Editing a nanobody against a peptidase C1A domain

The starting design was a 120-residue nanobody with no reliably modelled position on its target, the peptidase C1A papain C-terminal domain-containing protein from Autobranchia. Every structure, and every gain or loss described here, was computed rather than measured.

Target sequence: MHDCCAKTPIASNHIFQCVLDIGGLCSTGDYPRSTSVCKNSTCQAVATVNGGKQVPTGDETAMKAAVYTTPVFALVDASHPSFQLYRAGTYIEPRCSSSMLDHALQVVGYGSASGVDYWICKNSWGVNWGMQGYIYIARNKGNMCGIASFTLYHV

Starting nanobody: EVQLVESGGGLVQPGGSLRLSCAASGFTSRIPAMAWFRQAPGKEREFVAESMRNVEPSYGASVVGRFTMSRDDSKNTVYLQMNSLRAEDTAVYYCAALALSPGGTIEVYWGQGTLVTVSS

Here is the predicted structure of the unmutated complex.
């Protein structure tokens, strides 16, 4: 069975449970902690051994380093018709937002072809969408669709 | 300092309604996702509702059609409107937020919870 973050449909409770599973260090049982606030310094500043990590917002260089070692869960702006109708090639959508994110992808690799850098991303819409369920999103092109805005990977 | 403060819990008759609030403060970045969870005595924590920005909220099967999650960005507050309440909705309700710290760390923030009791 794959990591829960690799199968994060946008309309499910999967994202919170996935983050809780990865971040396990703040979970002392099957319940939310009794404290009113889980401060950064109290729960999550101490331990990254079993916790999730992410790249600094918009930092596609740091994202490349992370993706080299492990798949990276990423939120993107998939609200434009061009995303729904994607079939092949490197996805570039000039109207994409880097901050109004509505969809989750698993970034599994990167590459370059014909002078165009791209991220290799697995979508959750089955093999009949895109390139057998995959999409190439432009890499190093202004944080296309927010691909580096909200990331999570396991270390 | 980041805080989530729930309010609006209480005692209500079956078939009644309550509106829970969760006020968020101290966040320095946009909050991409917020959620409500609940925990009834002797049971595991149960997902109630989740809202990502620009996406209609999703709901747990036990509450769909009865509960509505909403957001007031001007007050940094999310709400859970609970209608047609049943005894099985008795639980402590927790607000949760998934947000980025300035250093790029995903953080899960929890409130203390607010008790909802549904009984005649």
């Amino acid at each position: 069975m794959h990591d829960c973050c690799a199968k994060t449909p946008i309309a499910s409770n999967h994202i919170f449970q996935c983050v809780l599973d990865i971040g396990g260090l703040c979970s002392t049982g099957d319940y939310p902690r009794s404290t009113s606030v889980c401060k950064n310094s109290t729960c999550q500043a101490v331990a990254t051994v079993n916790g999730g990590k992410q790249v600094p917002t918009g930092d596609e260089t740091a994202m490349k380093a992370a993706v080299y070692t492990t798949p990276v869960f990423a939120l993107v702006d998939a609200s434009h018709p061009s995303f729904q109708l994607y079939r092949a090639g490197t996805y570039i959508e000039p109207r994409c937002s880097s901050s109004m994110l509505d969809h989750a992808l698993q970034v599994v690799g990167y590459g370059s072809a014909s002078g165009v850098d791209y991220w290799i991303c697995k979508n959750s819409w089955g093999v009949n969408w895109g390139m057998q369920g995959y999409i190439y999103i432009a890499r190093n092109k202004g944080n296309m669709c927010g691909i580096a805005s909200f990331t999570l990977y396991h270390v | 300092e980041v805080q989530l403060v729930e309010s609006g819990g209480g005692l209500v008759q079956p078939g009644g309604s309550l509106r829970l609030s969760c006020a968020a403060s101290g966040f320095t970045s946009r909050i991409p996702a917020m959620a409500w969870f609940r925990q009834a005595p002797g049971k595991e924590r149960e997902f109630v509702a989740e809202s990502m920005r620009n996406v209609e909220p999703s709901y747990g099967a036990s509450v769909v059609g009865r509960f509505t999650m909403s957001r007031d960005d001007s007050k940094n507050t999310v709400y859970l409107q609970m209608n047609s309440l049943r005894a099985e909705d008795t639980a402590v309700y927790y607000c949760a937020a998934l947000a980025l710290s300035p250093g790029g760390t995903i953080e899960v923030y929890w409130g203390q919870g607010t008790l909802v009791t549904v009984s005649s």

Numbering runs sequentially along each chain, not by an antibody scheme. Edits always refer to the nanobody, and each variant was compared with its parent, the best design up to that point.

The first variant, S29→T/I106→G, altered CDR1 and CDR3, where neither old residue had definable contacts. In terms of predicted binding, it was far superior to the start and became the parent. The nanobody now had a defined pose, with T29 against target S99 and the G106 backbone hydrogen-bonded to target Q54. Losing a branched side chain may have let CDR3 approach the surface, although this pair alone could not apportion the credit.

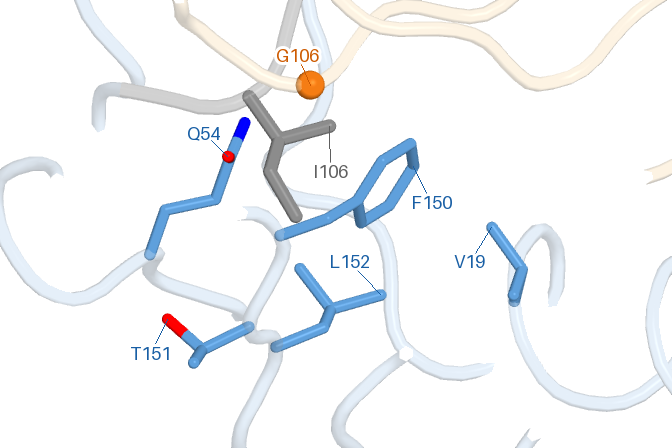
I106→G near target V19, Q54 and F150, with the old side chain in gray, the new residue in orange and target residues in blue. Here and below, any dashes link polar atoms that lie close in one sampled model; the description keeps to bonds found in a majority of the models.

R30→V/Y109→T came next. In CDR1, R30 formed salt bridges with target D77 and D102, lay against M100 and hydrogen-bonded to its backbone, while Y109 in CDR3 rested on target T28. The edits left the predicted hold on the target far looser, and no clear pose remained. Valine cannot pair with aspartates, a plausible cost, but the smaller residue at 109 may have shared the blame.

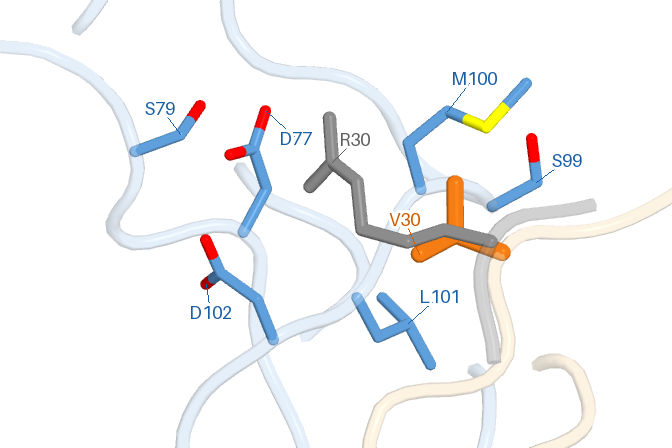
R30→V, laid onto the parent's pose, near target D77, M100 and D102.

A35→V/M52→I put branched side chains in CDR1 and CDR2, where A35 touched target F16 and M52 lay against target I15, H103 and A104. The variant was computed to reduce affinity greatly and could not be placed reliably. Either edit might have crowded a site suited to a small or flexible residue.

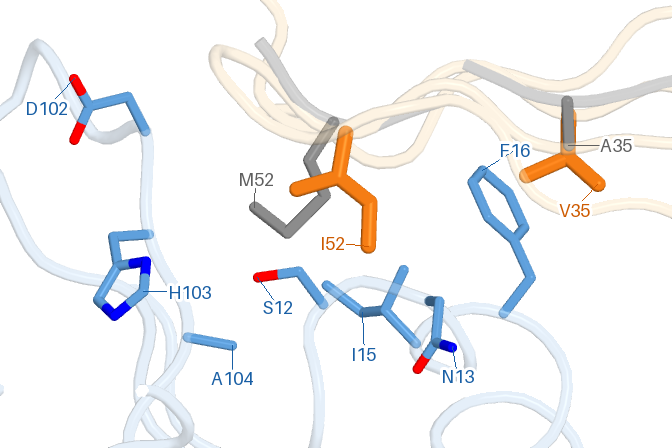
A35→V/M52→I, laid onto the parent's pose, near target I15, F16, H103 and A104.

V108→Y enlarged a CDR3 residue that contacted target L20 and L25 and made backbone hydrogen bonds with target C26 and T28. With it in place, the nanobody was predicted to underperform the parent by a wide margin. Tyrosine kept the backbone bonds and L20 but traded L25 for V19, and binder V55 left target S12. The ring probably fitted this hydrophobic patch less well than compact valine.

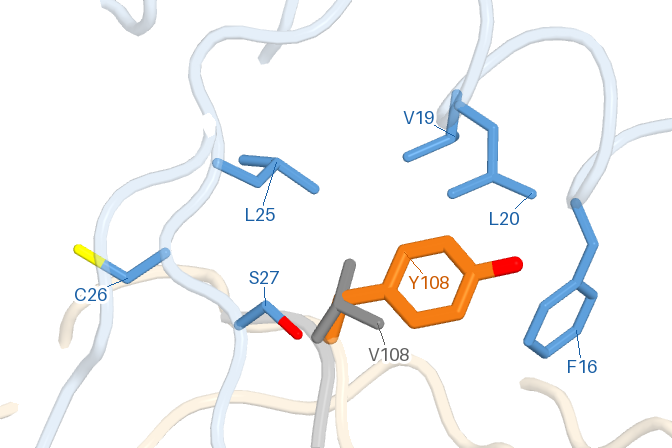
V108→Y near target V19, L20, L25 and C26.

L98→R changed a CDR3 leucine nestled among target I15, F16, V19 and F150. In the model, the change seemed to hurt badly, leaving no dependable pose. These neighbors are all nonpolar, so arginine would presumably have buried its charge without a partner.

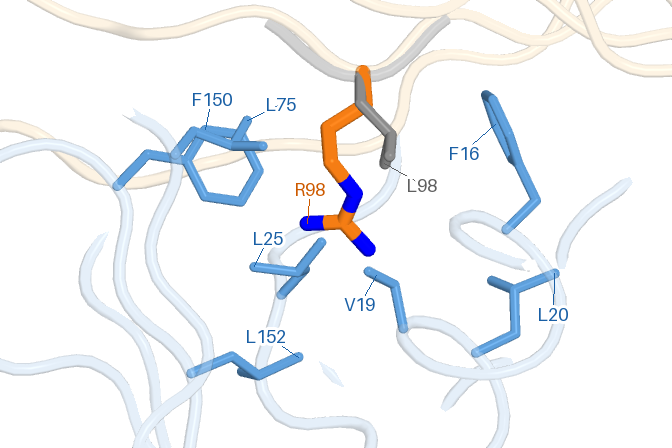
L98→R, laid onto the parent's pose, near target F16, V19 and F150.

E50→F/L98→E gave the same leucine position the opposite charge and replaced a CDR2 glutamate that lay against target H14, I15 and F16 and hydrogen-bonded to their backbone. Predicted binding was far inferior to the parent's, and the pose was unresolved. Both edits looked mismatched, since phenylalanine cannot make those bonds and glutamate suits a greasy patch poorly, but their effects were not separated.

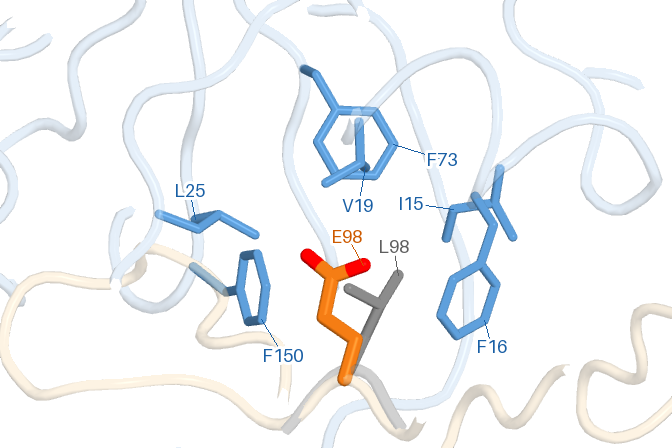
L98→E, laid onto the parent's pose, near target I15, F16, V19 and F150.

V108→P returned to the valine that touched target L20 and L25 and paired with the target backbone. It left the modelled grip looser, though by less than tyrosine had. Proline contacted target F16, V19 and L20, but the bonds to C26 and T28 disappeared. The nanobody shifted, and its R45 and F47 bonded to the T28 backbone instead. Proline has no amide hydrogen to donate, which probably disrupted the original pairing.

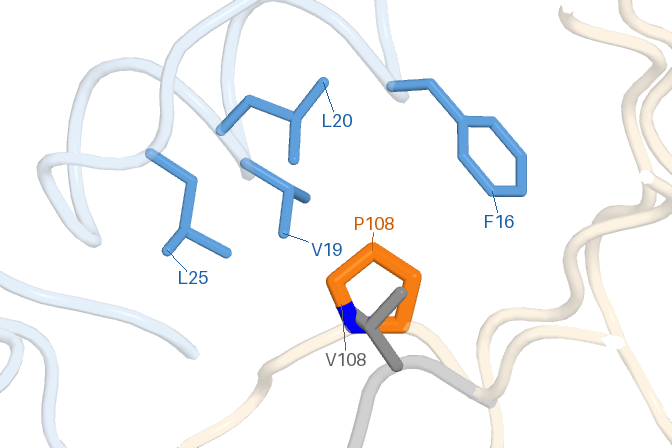
V108→P near target F16, V19, L20 and L25, with the parent laid onto the new pose.

G106→I restored the starting residue where the glycine backbone bonded to target Q54, while retaining T29. This was a strongly affinity-reducing change in the prediction, and the pose dissolved. T29 alone was therefore insufficient. Glycine apparently supplied room or backbone freedom that isoleucine could not.

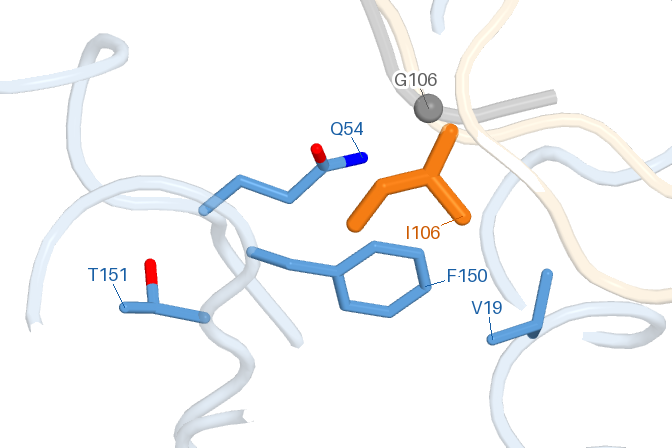
G106→I near target V19, Q54 and F150.

Y109→L replaced only the tyrosine resting on target T28. The variant was expected to fall far short of the parent. Leucine found no lasting contact, and the nanobody moved, gaining contacts with target Q54, T57 and L75 but pulling binder E50 from target I15 and binder R53 from target D102. The broad ring may have steadied the pose in a way that smaller side chains could not.

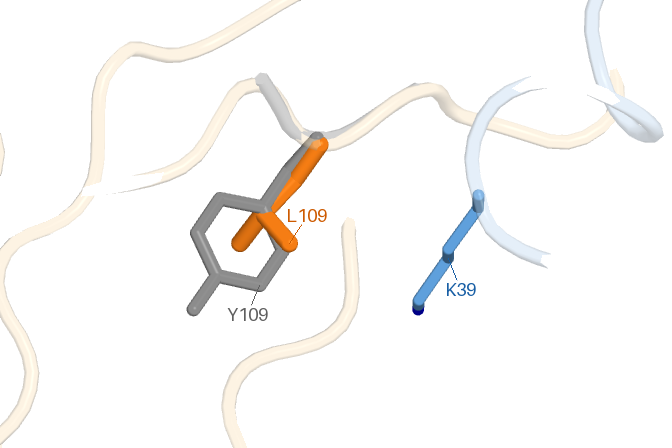
Y109→L with target K39, the parent laid onto the new pose.

A96→Y/L98→I altered two CDR3 residues that both touched target F16, with L98 also reaching I15, V19 and F150. The pair appeared to do great harm to predicted binding, and no convincing pose emerged. Tyrosine may have been too large for alanine's place, so this did not show whether isoleucine alone would be tolerated at 98.

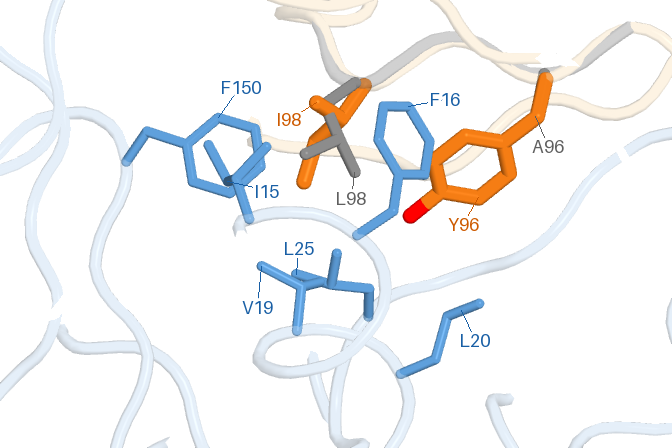
A96→Y/L98→I, laid onto the parent's pose, near target I15, F16, V19 and F150.

G106→Y put an aromatic ring on the glycine bonded to target Q54. The computed result was far inferior to the parent. Tyrosine lay against target L101 and F150 and bonded to the backbone of S99 and L101, but the pose shifted, separating binder T29 from target S99 and binder R30 from target M100. As with isoleucine, bulk here seemed incompatible with the parent's fit, despite the new contacts.

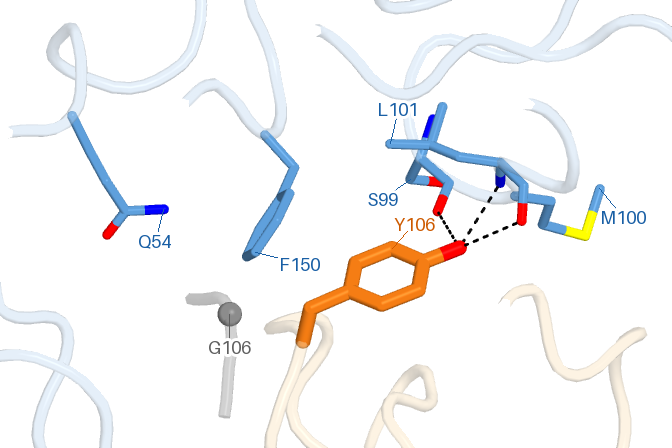
G106→Y near target Q54, S99, L101 and F150.

T29→S/P32→I changed two CDR1 residues: T29 touched target S99, and binder P32 lay on target L75 and L101. The predicted hold became much weaker, with no settled pose. Proline may have fixed the loop's shape, but the loss of threonine's methyl group could also have mattered.

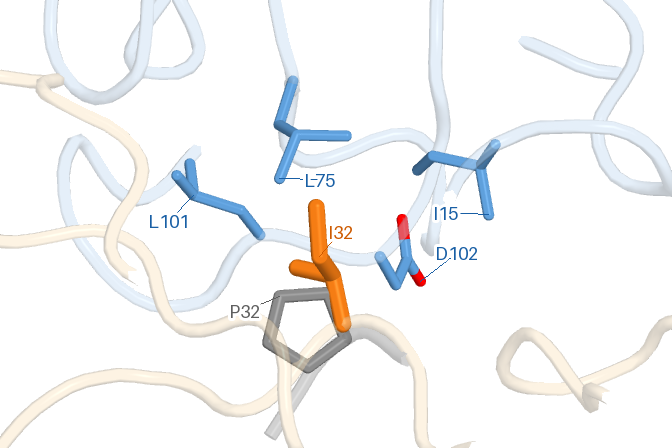
P32→I, laid onto the parent's pose, near target L75, L101 and D102.

M34→A shortened a CDR1 residue that only grazed target F16. It was nevertheless computed to lower affinity sharply. Alanine still grazed F16, but the nanobody shifted, gaining contacts with target F73, D102 and W125 while binder R30 lost its bond to target M100. The residue's own contacts did not explain the result. This position usually faces a nanobody's core, so it may have supported the loop from within.

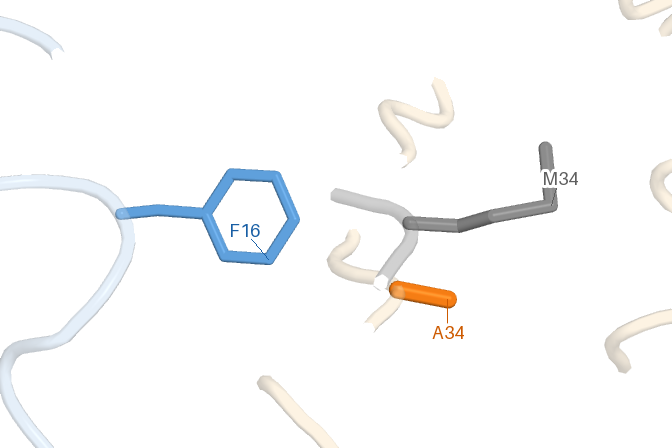
M34→A beside target F16.

L100→K/E107→A edited CDR3, where L100 contacted target S99, L101, S149 and F150, and E107 lay on target C26 and C43. The variant underperformed the parent in the prediction. Lysine kept F150 and hydrogen-bonded to T57 and the S149 backbone, but lost S99 and L101, while alanine kept only C26. Binder T29 also lost its contact with target S99, and R30 its bond to M100. The new polar bonds apparently did not repay the lost packing.

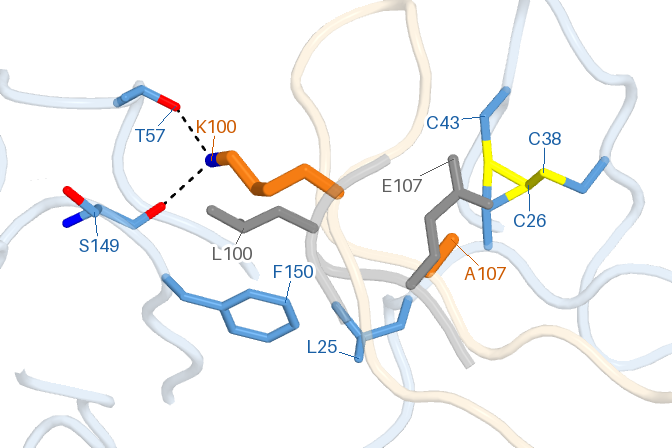
L100→K/E107→A near target C26, C43, T57, S149 and F150.

E50→H/T105→V replaced the glutamate bonded to the backbone of target H14, I15 and F16, along with a CDR3 threonine that brushed target Q54 and T57. The change seemed very damaging to modelled binding and left the pose uncertain. E50 was the likelier cause, since histidine cannot readily mimic a carboxylate, but neither edit was tested alone.

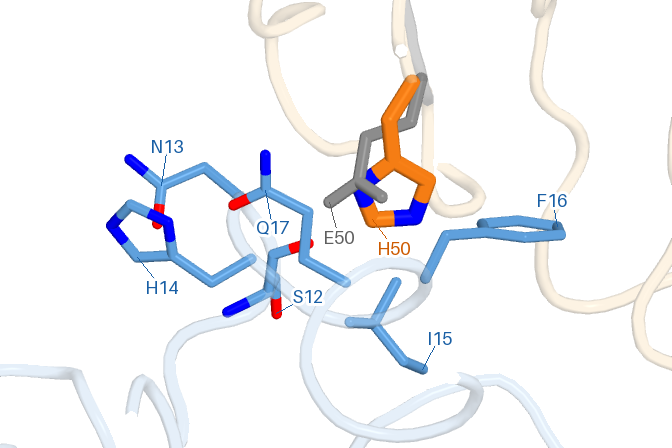
E50→H, laid onto the parent's pose, near target H14, I15 and F16.

L100→S shrank the leucine lying against target S99, L101, S149 and F150. Predicted binding was far inferior to the parent's, with no stable placement. Serine presumably left a gap beside F150 that leucine filled and lysine's long carbon chain could partly fill.

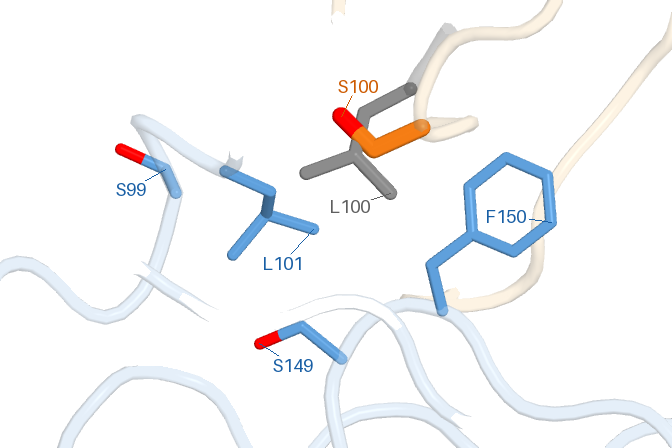
L100→S, laid onto the parent's pose, near target S99, L101, S149 and F150.

A33→I enlarged a CDR1 alanine that touched target F16. It left the predicted hold tighter, and the variant became the parent. Isoleucine stayed on F16, binder V108 now joined it, and binder P32 and F47 reached target D102 and H14, respectively. Binder E50 gave up its bond to H14 and its packing on F16, and V55 left target S12. The larger nonpolar side chain probably filled spare room beside the F16 ring.

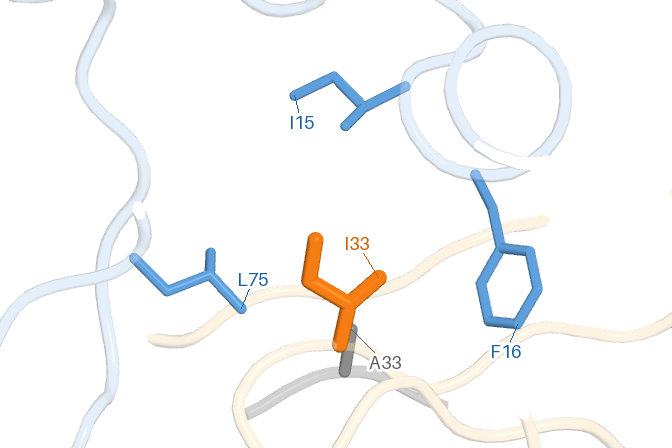
A33→I near target I15, F16 and L75.

The best design overall was thus S29→T/A33→I/I106→G, which had a confidently modelled interface and was predicted to bind far better than the start.

Final nanobody: EVQLVESGGGLVQPGGSLRLSCAASGFTTRIPIMAWFRQAPGKEREFVAESMRNVEPSYGASVVGRFTMSRDDSKNTVYLQMNSLRAEDTAVYYCAALALSPGGTGEVYWGQGTLVTVSS

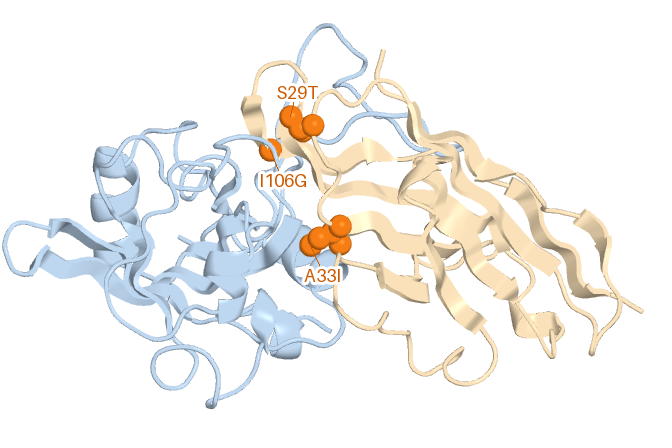
The final complex, with the target in pale blue, the nanobody in pale orange and side chains that differ from the start as orange spheres.

For this target, the predictions favor close nonpolar packing around its F16, V19, L20 and F150. The nanobody supplied this with isoleucine at 33, leucine at 98 and 100, and compact valine at 108, helped by A35, F37 and A96. Polar anchors surround that patch: binder R30 pairs with target D77 and D102, R53 with D102, and E50 with the backbone of I15 and F16, while V108 and W110 bond to the target's C26 to T28 stretch. Most evidence for keeping R30, P32, A35, E50, M52 and A96 came from paired edits and is less certain.

The predictions also favor glycine at binder position 106, tyrosine at 109 and a supporting methionine at 34. They argue against charge at 98, a small polar residue at 100, bulk at 106, and tyrosine or proline at 108. Of the enlargements tried around target F16, only isoleucine at 33 was favored.